The target is a four helix bundle protein from Verrucomicrobiota.

Target sequence: MSHHHFEELEVWKRSCRLSVEVLQLVEGMTLWALRDQIARSCISVPSNIAEGAERETDKEFRRFLNIAKGSAGELRTQLFIGTKAGYFDPEITKKLTTEAKEISNMIQGLSKTLKIPE

Starting nanobody, numbered sequentially along the chain: EVQLVESGGGLVQPGRSLTLSCAASGFTFRNSHMTWYRQAPGKQRELVAFIVKTTTYEADSVKGRFTISRDNAKNSIYLQMNSLRPEDTALYYCAAFVPISPGSGRRRKYWGQGTQVTVSS

Predicted structure:
């Protein structure tokens, strides 16, 4: 695997696009604590994919992929909470959470391709 | 008062194009989340497209054929519908997700009355 190519990973591209969409959704929210948590979670996904891809070993790459996958789960939870609390249109967040789930599955699939010595 | 007025519907032949417009008033348009829906006879209302600031989404059934856009200066959204098919025949609704009151973080959805699009030979 070429270690300098995270910009070519589909999962990185999609998570960046998702992050932009989520940031636009939460722009102007008055509940600062939830807005800040959502913004942090969505940006953390592509950030950790990129950082892992820049590390020297596949063991480190997997570690950062696991962090990225965790952030995708946090994002889905926070979007769910915001939707139930009346801050977001359920049909908009349904599309965003579906994409976050697909990204999480892609992260898991990528992680499984890594050959890490026991 | 929140008002949404759709226009641009009509009877067209398959393969032709239409542009729907939705003029909005009674709320701060720039920050609203705007959506197009459609409802065919005997079917549930379905999402067609939405726009949040500059982020757009078009449903899989219309992707590549329909495009949502926004003009904040005119307080309007548009739905460009190309390559129309008989299955696109429906009543098309504009909706806005708007703060319940000034300064509220909570929002609710408001609906227009709809504009009919009929695609047939």
């Amino acid at each position: 695997m070429s270690h300098h190519h995270f910009e070519e990973l589909e999962v990185w591209k999609r998570s960046c696009r998702l992050s932009v969409e989520v940031l636009q959704l939460v722009e102007g929210m008055t509940l600062w604590a939830l807005r800040d948590q959502i913004a942090r979670s969505c940006i953390s996904v592509p950030s950790n994919i990129a950082e892992g891809a820049e590390r020297e070993t596949d063991k480190e790459f997997r570690r950062f992929l696991n962090i990225a996958k965790g952030s995708a789960g946090e994002l889905r939870t926070q979007l769910f909470i915001g939707t139930k609390a009346g801050y977001f249109d359920p049909e908009i967040t349904k599309k965003l959470t579906t994409e976050a789930k697909e990204i999480s599955n892609m992260i898991q699939g990528l992680s499984k391709t890594l050959k890490i010595p026991e | 008062e929140v008002q949404l007025v759709e226009s641009g519907g009509g009877l067209v032949q398959p393969g032709r194009s239409l542009t729907l417009s939705c003029a909005a008033s009674g709320f701060t348009f720039r920050n609203s989340h705007m959506t197009w829906y459609r409802q065919a006879p005997g079917k549930q209302r379905e999402l067609v497209a939405f726009i949040v600031k500059t982020t757009t989404y078009e449903a899989d059934s219309v992707k590549g054929r329909f495009t949502i856009s926004r003009d904040n200066a005119k307080n309007s959204i548009y739905l460009q519908m190309n390559s129309l098919r008989p299955e696109d025949t429906a009543l098309y609704y504009c909706a806005a997700f708007v703060p319940i009151s000034p300064g509220s973080g909570r929002r609710r959805k408001y609906w227009g009355q709809g504009t009919q699009v009929t695609v047939s030979s």

All structures and outcomes here are computed predictions, with no experiments behind them.

## Step 1: T55->N

The starting nanobody is the current lead. Its CDR2 residue T55 rests against target E21 and hydrogen-bonds to target Q24 through both backbone and side chain. With T55->N, computed binding is essentially unchanged, and threonine stays. Asparagine makes the same contacts, suggesting that either small polar side chain can serve.

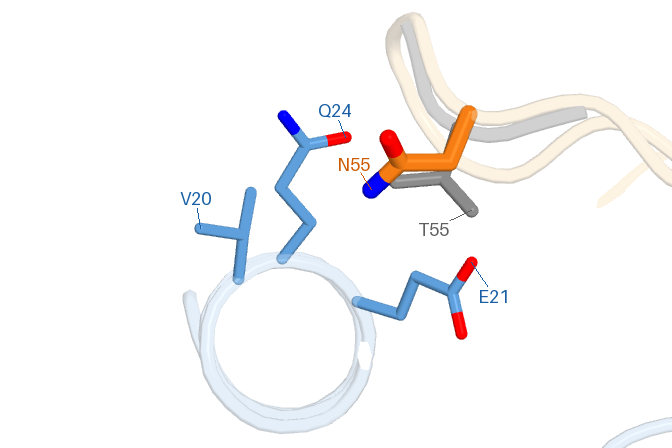
T55->N near target V20, E21 and Q24, with the old side chain gray, the new one orange and target residues blue. Only one of the repeated predictions is pictured each time, with dashes for its possible hydrogen bonds; the text follows the consensus of the predictions, so the two can differ.

## Step 2: K53->N and K109->N

Both lysines form salt bridges: K53 with target E27, and K109, in CDR3, with target D89. K53 also touches target Q24. When both become asparagine, the modelled interaction gets much weaker. No reliable bound structure emerges. Losing two charge pairs is a plausible cause, though their effects cannot be separated.

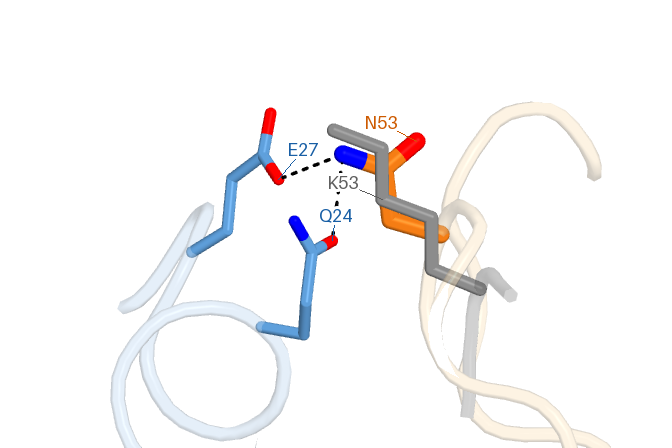
K53->N beside target Q24 and E27.

## Step 3: F50->V and F97->E

F50 in CDR2 lies against target I92 and K95, while F97 in CDR3 covers target F88 and D89. Replacing both sends computed binding sharply down, leaving the nanobody's placement uncertain. Valine may be too short to stand in for a ring, and glutamate may be repelled by target D89.

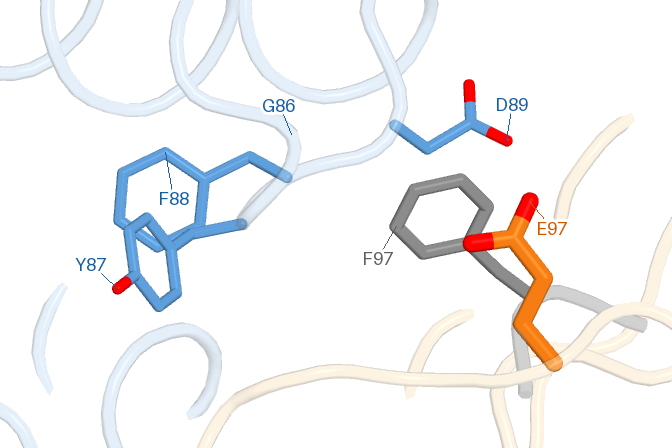
F97->E beside target G86, Y87, F88 and D89.

## Step 4: Y57->M

Y57 in CDR2 leans on target K95. With methionine there, the modelled interaction gets weaker. The new side chain still reaches that lysine, but a flat ring may support its long hydrocarbon stem better than a flexible chain does.

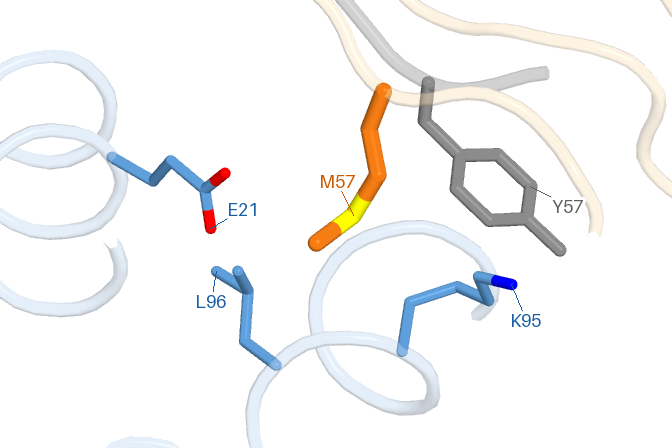
Y57->M near target E21, K95 and L96.

## Step 5: N31->T and V98->A

Neither N31 in CDR1 nor V98 in CDR3 touches the target consistently. Computed binding goes up with the two mutations, and this variant becomes the current lead.

T31 now meets target E27, while A98 makes no lasting contact. Elsewhere, binder R30 gains a salt bridge to target E27, binder H33 hydrogen-bonds to the backbone of target L25, and binder F97 reaches target Y87. The loops may be settling differently in response to either mutation.

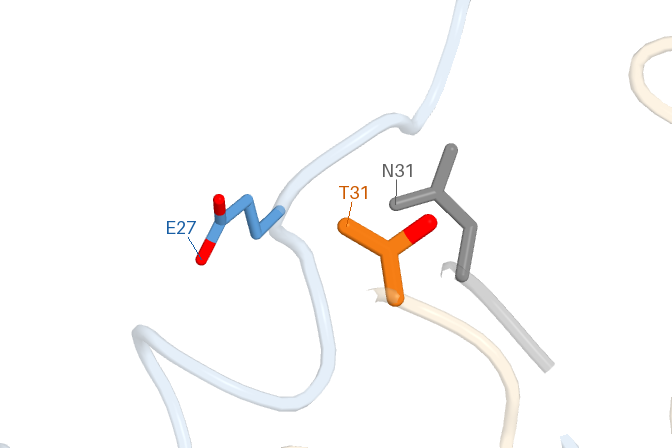
N31->T beside target E27.

## Step 6: F50->E

This mutation puts an acid in place of the ring lying on target I92 and K95. The modelled interaction becomes far weaker, and no convincing bound arrangement is found. Glutamate could in principle pair with the lysine, but the site appears to need a broad nonpolar surface more.

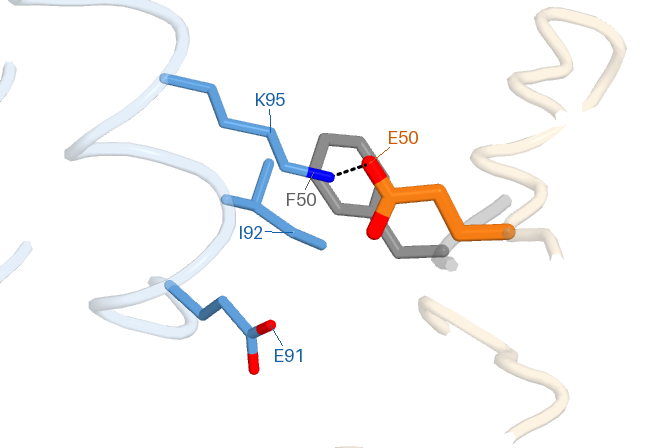
F50->E near target E91, I92 and K95.

## Step 7: K53->R

K53 lies along target Q24 and E27, forming a salt bridge with the latter. Swapping in arginine leaves computed binding about level, so the current lead keeps lysine. Arginine preserves both the packing and the charge pair, which probably explains the tie.

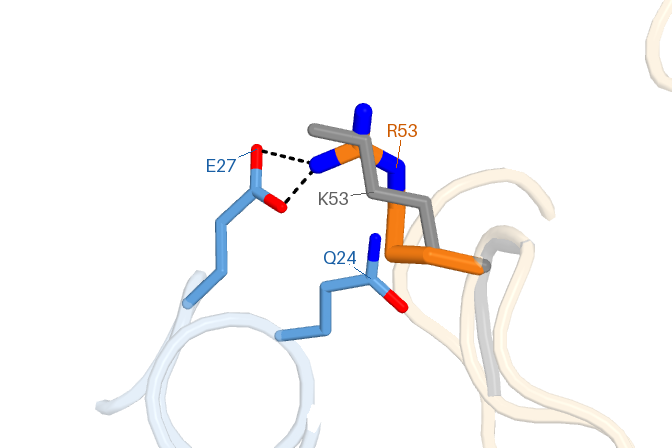
K53->R beside target Q24 and E27.

## Step 8: H33->D

H33 in CDR1 touches target L25 and I92 and hydrogen-bonds to the leucine's backbone. With aspartate, the modelled interaction gets stronger, and the mutation joins the current lead.

D33 retains only the contact with target I92. Binder V52 now reaches target L25, and binder K53 hydrogen-bonds to the backbone of target Q24, while binder R30 and K53 both lose their salt bridges to target E27. The smaller residue may let CDR2 sit closer, although the contacts alone do not clearly explain the gain.

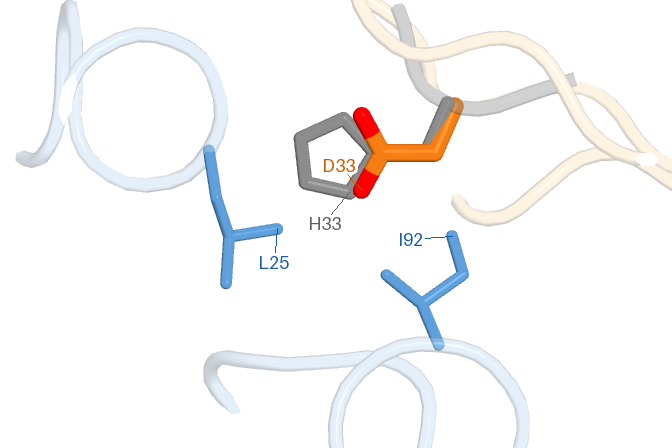
H33->D near target L25 and I92.

## Step 9: V52->I and K53->N

V52 nestles among target Q24, L25 and I92. Its neighbor K53 touches target Q24 and E27 and bonds to the glutamine's backbone. Mutating both brings computed binding down.

I52 keeps valine's partners, while N53 gives up the backbone bond and trades packing on target E27 for a hydrogen bond. Extra bulk at 52 or a shorter, uncharged side chain at 53 could be responsible.

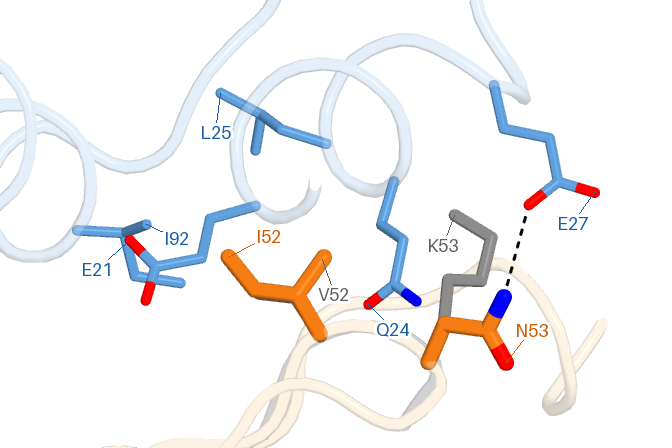
V52->I and K53->N with target E21, Q24, L25, E27 and I92.

## Step 10: F97->L and G105->R

In CDR3, F97 spans target Y87, F88 and D89, whereas G105 only brushes target T30, G86 and Y87. The pair of mutations makes the modelled interaction much weaker.

L97 no longer reaches target Y87, and R105 finds little to hold. Binder K53, R106 and R107 lose their hydrogen bonds to the target backbone. Either removing the ring or replacing a flexible glycine with a bulky residue may disturb the loop's fit.

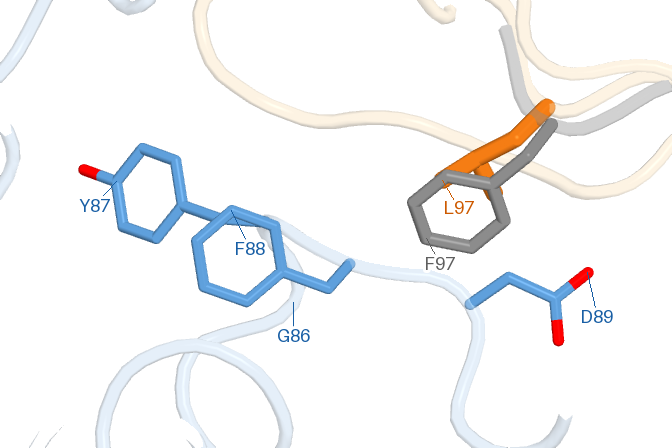
F97->L beside target G86, Y87, F88 and D89.

## Step 11: T35->V and F50->M

T35 in CDR1 grazes target D89, and F50 sits on target I92 and K95. Computed binding falls steeply when they become valine and methionine.

V35 remains a marginal contact. M50 keeps the ring's partners and adds target E91, while binder V52 loses touch with target Q24. These shifts hardly explain so large a drop. Methionine may lack the shape needed at 50, or the lost hydroxyl at 35 may matter.

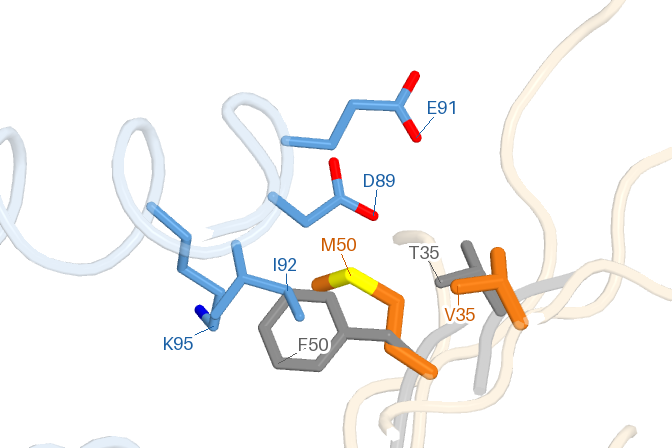
F50->M and T35->V with target D89, E91, I92 and K95.

## Step 12: F97->M

Here F97, resting on target Y87, F88 and D89, changes alone. The modelled interaction weakens. M97 holds only target D89, and binder K53 exchanges its bond to the target Q24 backbone for a salt bridge to target E27. Hydrophobicity alone seems insufficient at 97, where a ring covers more of the target loop.

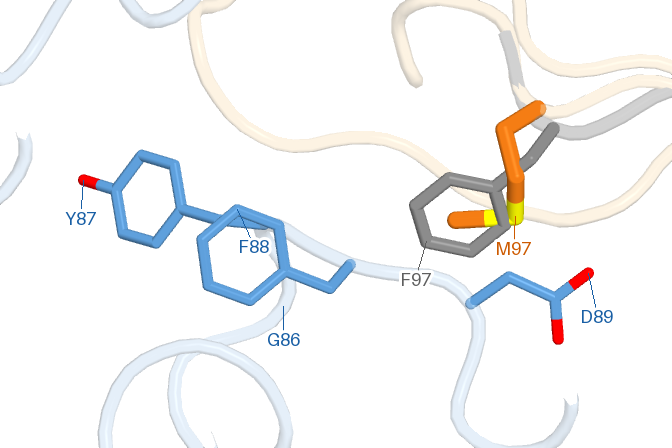
F97->M beside target G86, Y87, F88 and D89.

## Step 13: Y57->H and G105->E

Y57 contacts target K95, while G105 skims target T30, G86 and Y87. Together the mutations push computed binding up, and both enter the current lead.

H57 keeps a ring against target K95. E105 packs against target T30 and Y87 and hydrogen-bonds to the threonine's side chain and backbone. Binder K53 adds a bond to the target E27 backbone, and binder T55 trades its side-chain bond to target Q24 for packing. The glutamate's new contacts are a tempting explanation, but neither mutation is tested alone.

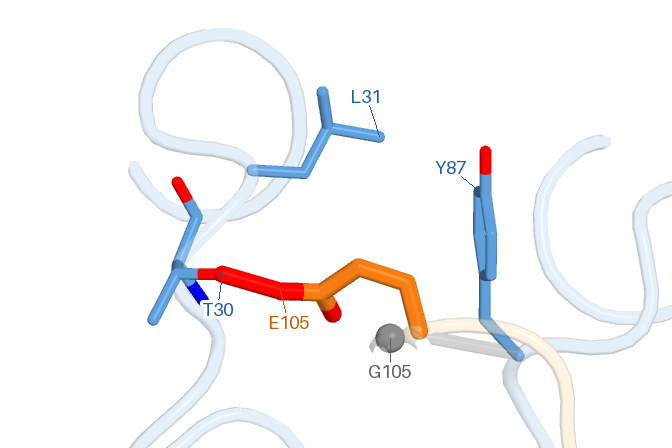
G105->E near target T30, L31 and Y87.

## Step 14: D33->I and K53->R

D33 touches target I92, and K53 bonds to the backbone of target Q24 and E27. With isoleucine and arginine in their places, computed binding goes far down.

I33 still meets target I92, while R53 replaces the backbone bonds with a salt bridge to target E27. Binder V52 loses target L25 and I92. Since arginine is tolerated in step 7, crowding by I33 is a reasonable suspect, though the surrounding design has changed.

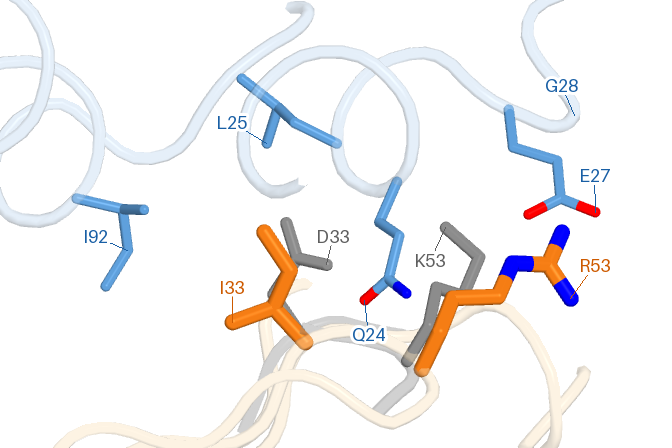
K53->R and D33->I with target Q24, L25, E27, G28 and I92.

## Step 15: V52->N

V52 fits against target Q24, L25 and I92. Asparagine is similar in size, but with it the modelled interaction gets far weaker. The nanobody cannot be placed reliably, probably because a polar amide is costly to bury against leucine and isoleucine.

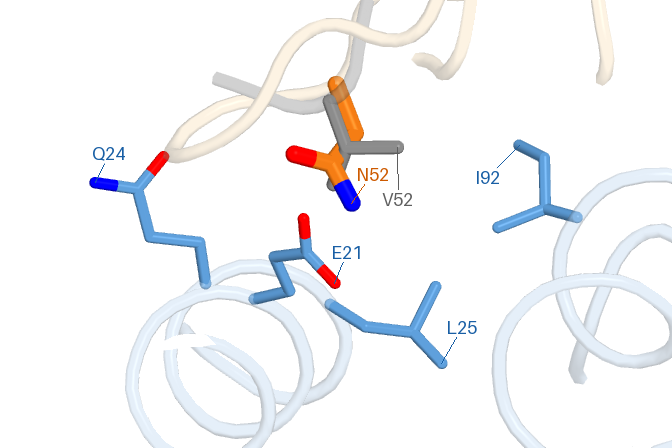
V52->N laid onto the earlier design's pose, with target E21, Q24, L25 and I92.

## Step 16: D33->L and H57->E

D33 rests on target I92, and H57 on target K95. Changing both causes a large fall in computed binding.

L33 touches target D89 and I92. E57 leaves the lysine for a salt bridge with target R17, which also puts it near the negative charge of target E21. Binder V52 loses target I92, and binder K53 loses its bonds to the target backbone. Repulsion at 57 or crowding at 33 may outweigh the salt bridges gained here and elsewhere.

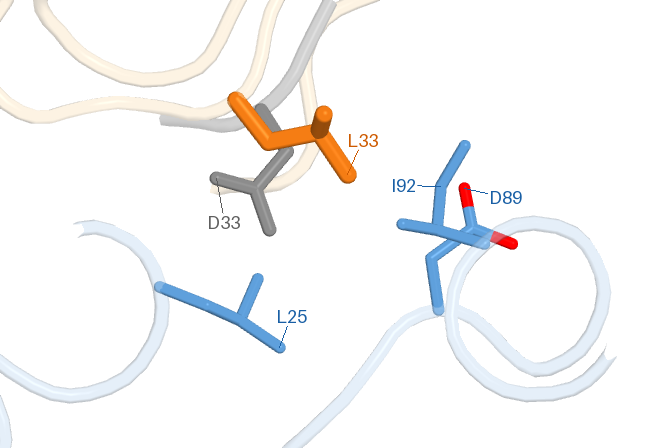
D33->L near target L25, D89 and I92.

## What the predictions favor

The best design is the lead from step 13, carrying N31->T, H33->D, Y57->H, V98->A and G105->E. Its modelled interaction is far stronger than the starting nanobody's, and its interface is predicted with confidence.

Final sequence: EVQLVESGGGLVQPGRSLTLSCAASGFTFRTSDMTWYRQAPGKQRELVAFIVKTTTHEADSVKGRFTISRDNAKNSIYLQMNSLRPEDTALYYCAAFAPISPGSERRRKYWGQGTQVTVSS

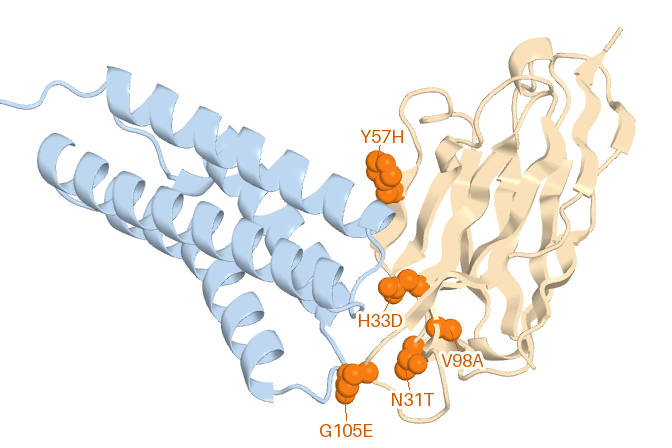
The final complex, with the target pale blue, the binder pale orange and side chains that differ from the start as orange spheres.

The predictions favor a binder with a closely fitted nonpolar center: F50 on target I92 and K95, V52 against target L25 and I92, and F97 across target Y87, F88 and D89. Beside that center, they prefer a small aspartate at binder position 33 and a ring, tyrosine or histidine, at 57.

Hydrogen bonds surround this patch. In CDR2, the long K53 reaches the target backbone at Q24 and E27, while the small polar T54 and T55 engage target Q24. In CDR3, E105 bonds to target T30, R106 and R107 hold the target backbone at A85 and G86, and K109 pairs with target D89.

The models argue against replacing either phenylalanine or putting a polar group at 52. Bulky aliphatic residues at 33, asparagine at 53 and an acid at 57 also look unfavorable, though that evidence comes only from paired mutations. Extra salt bridges appear to be a poor trade when they come at the cost of central packing and hydrogen bonds to the target backbone.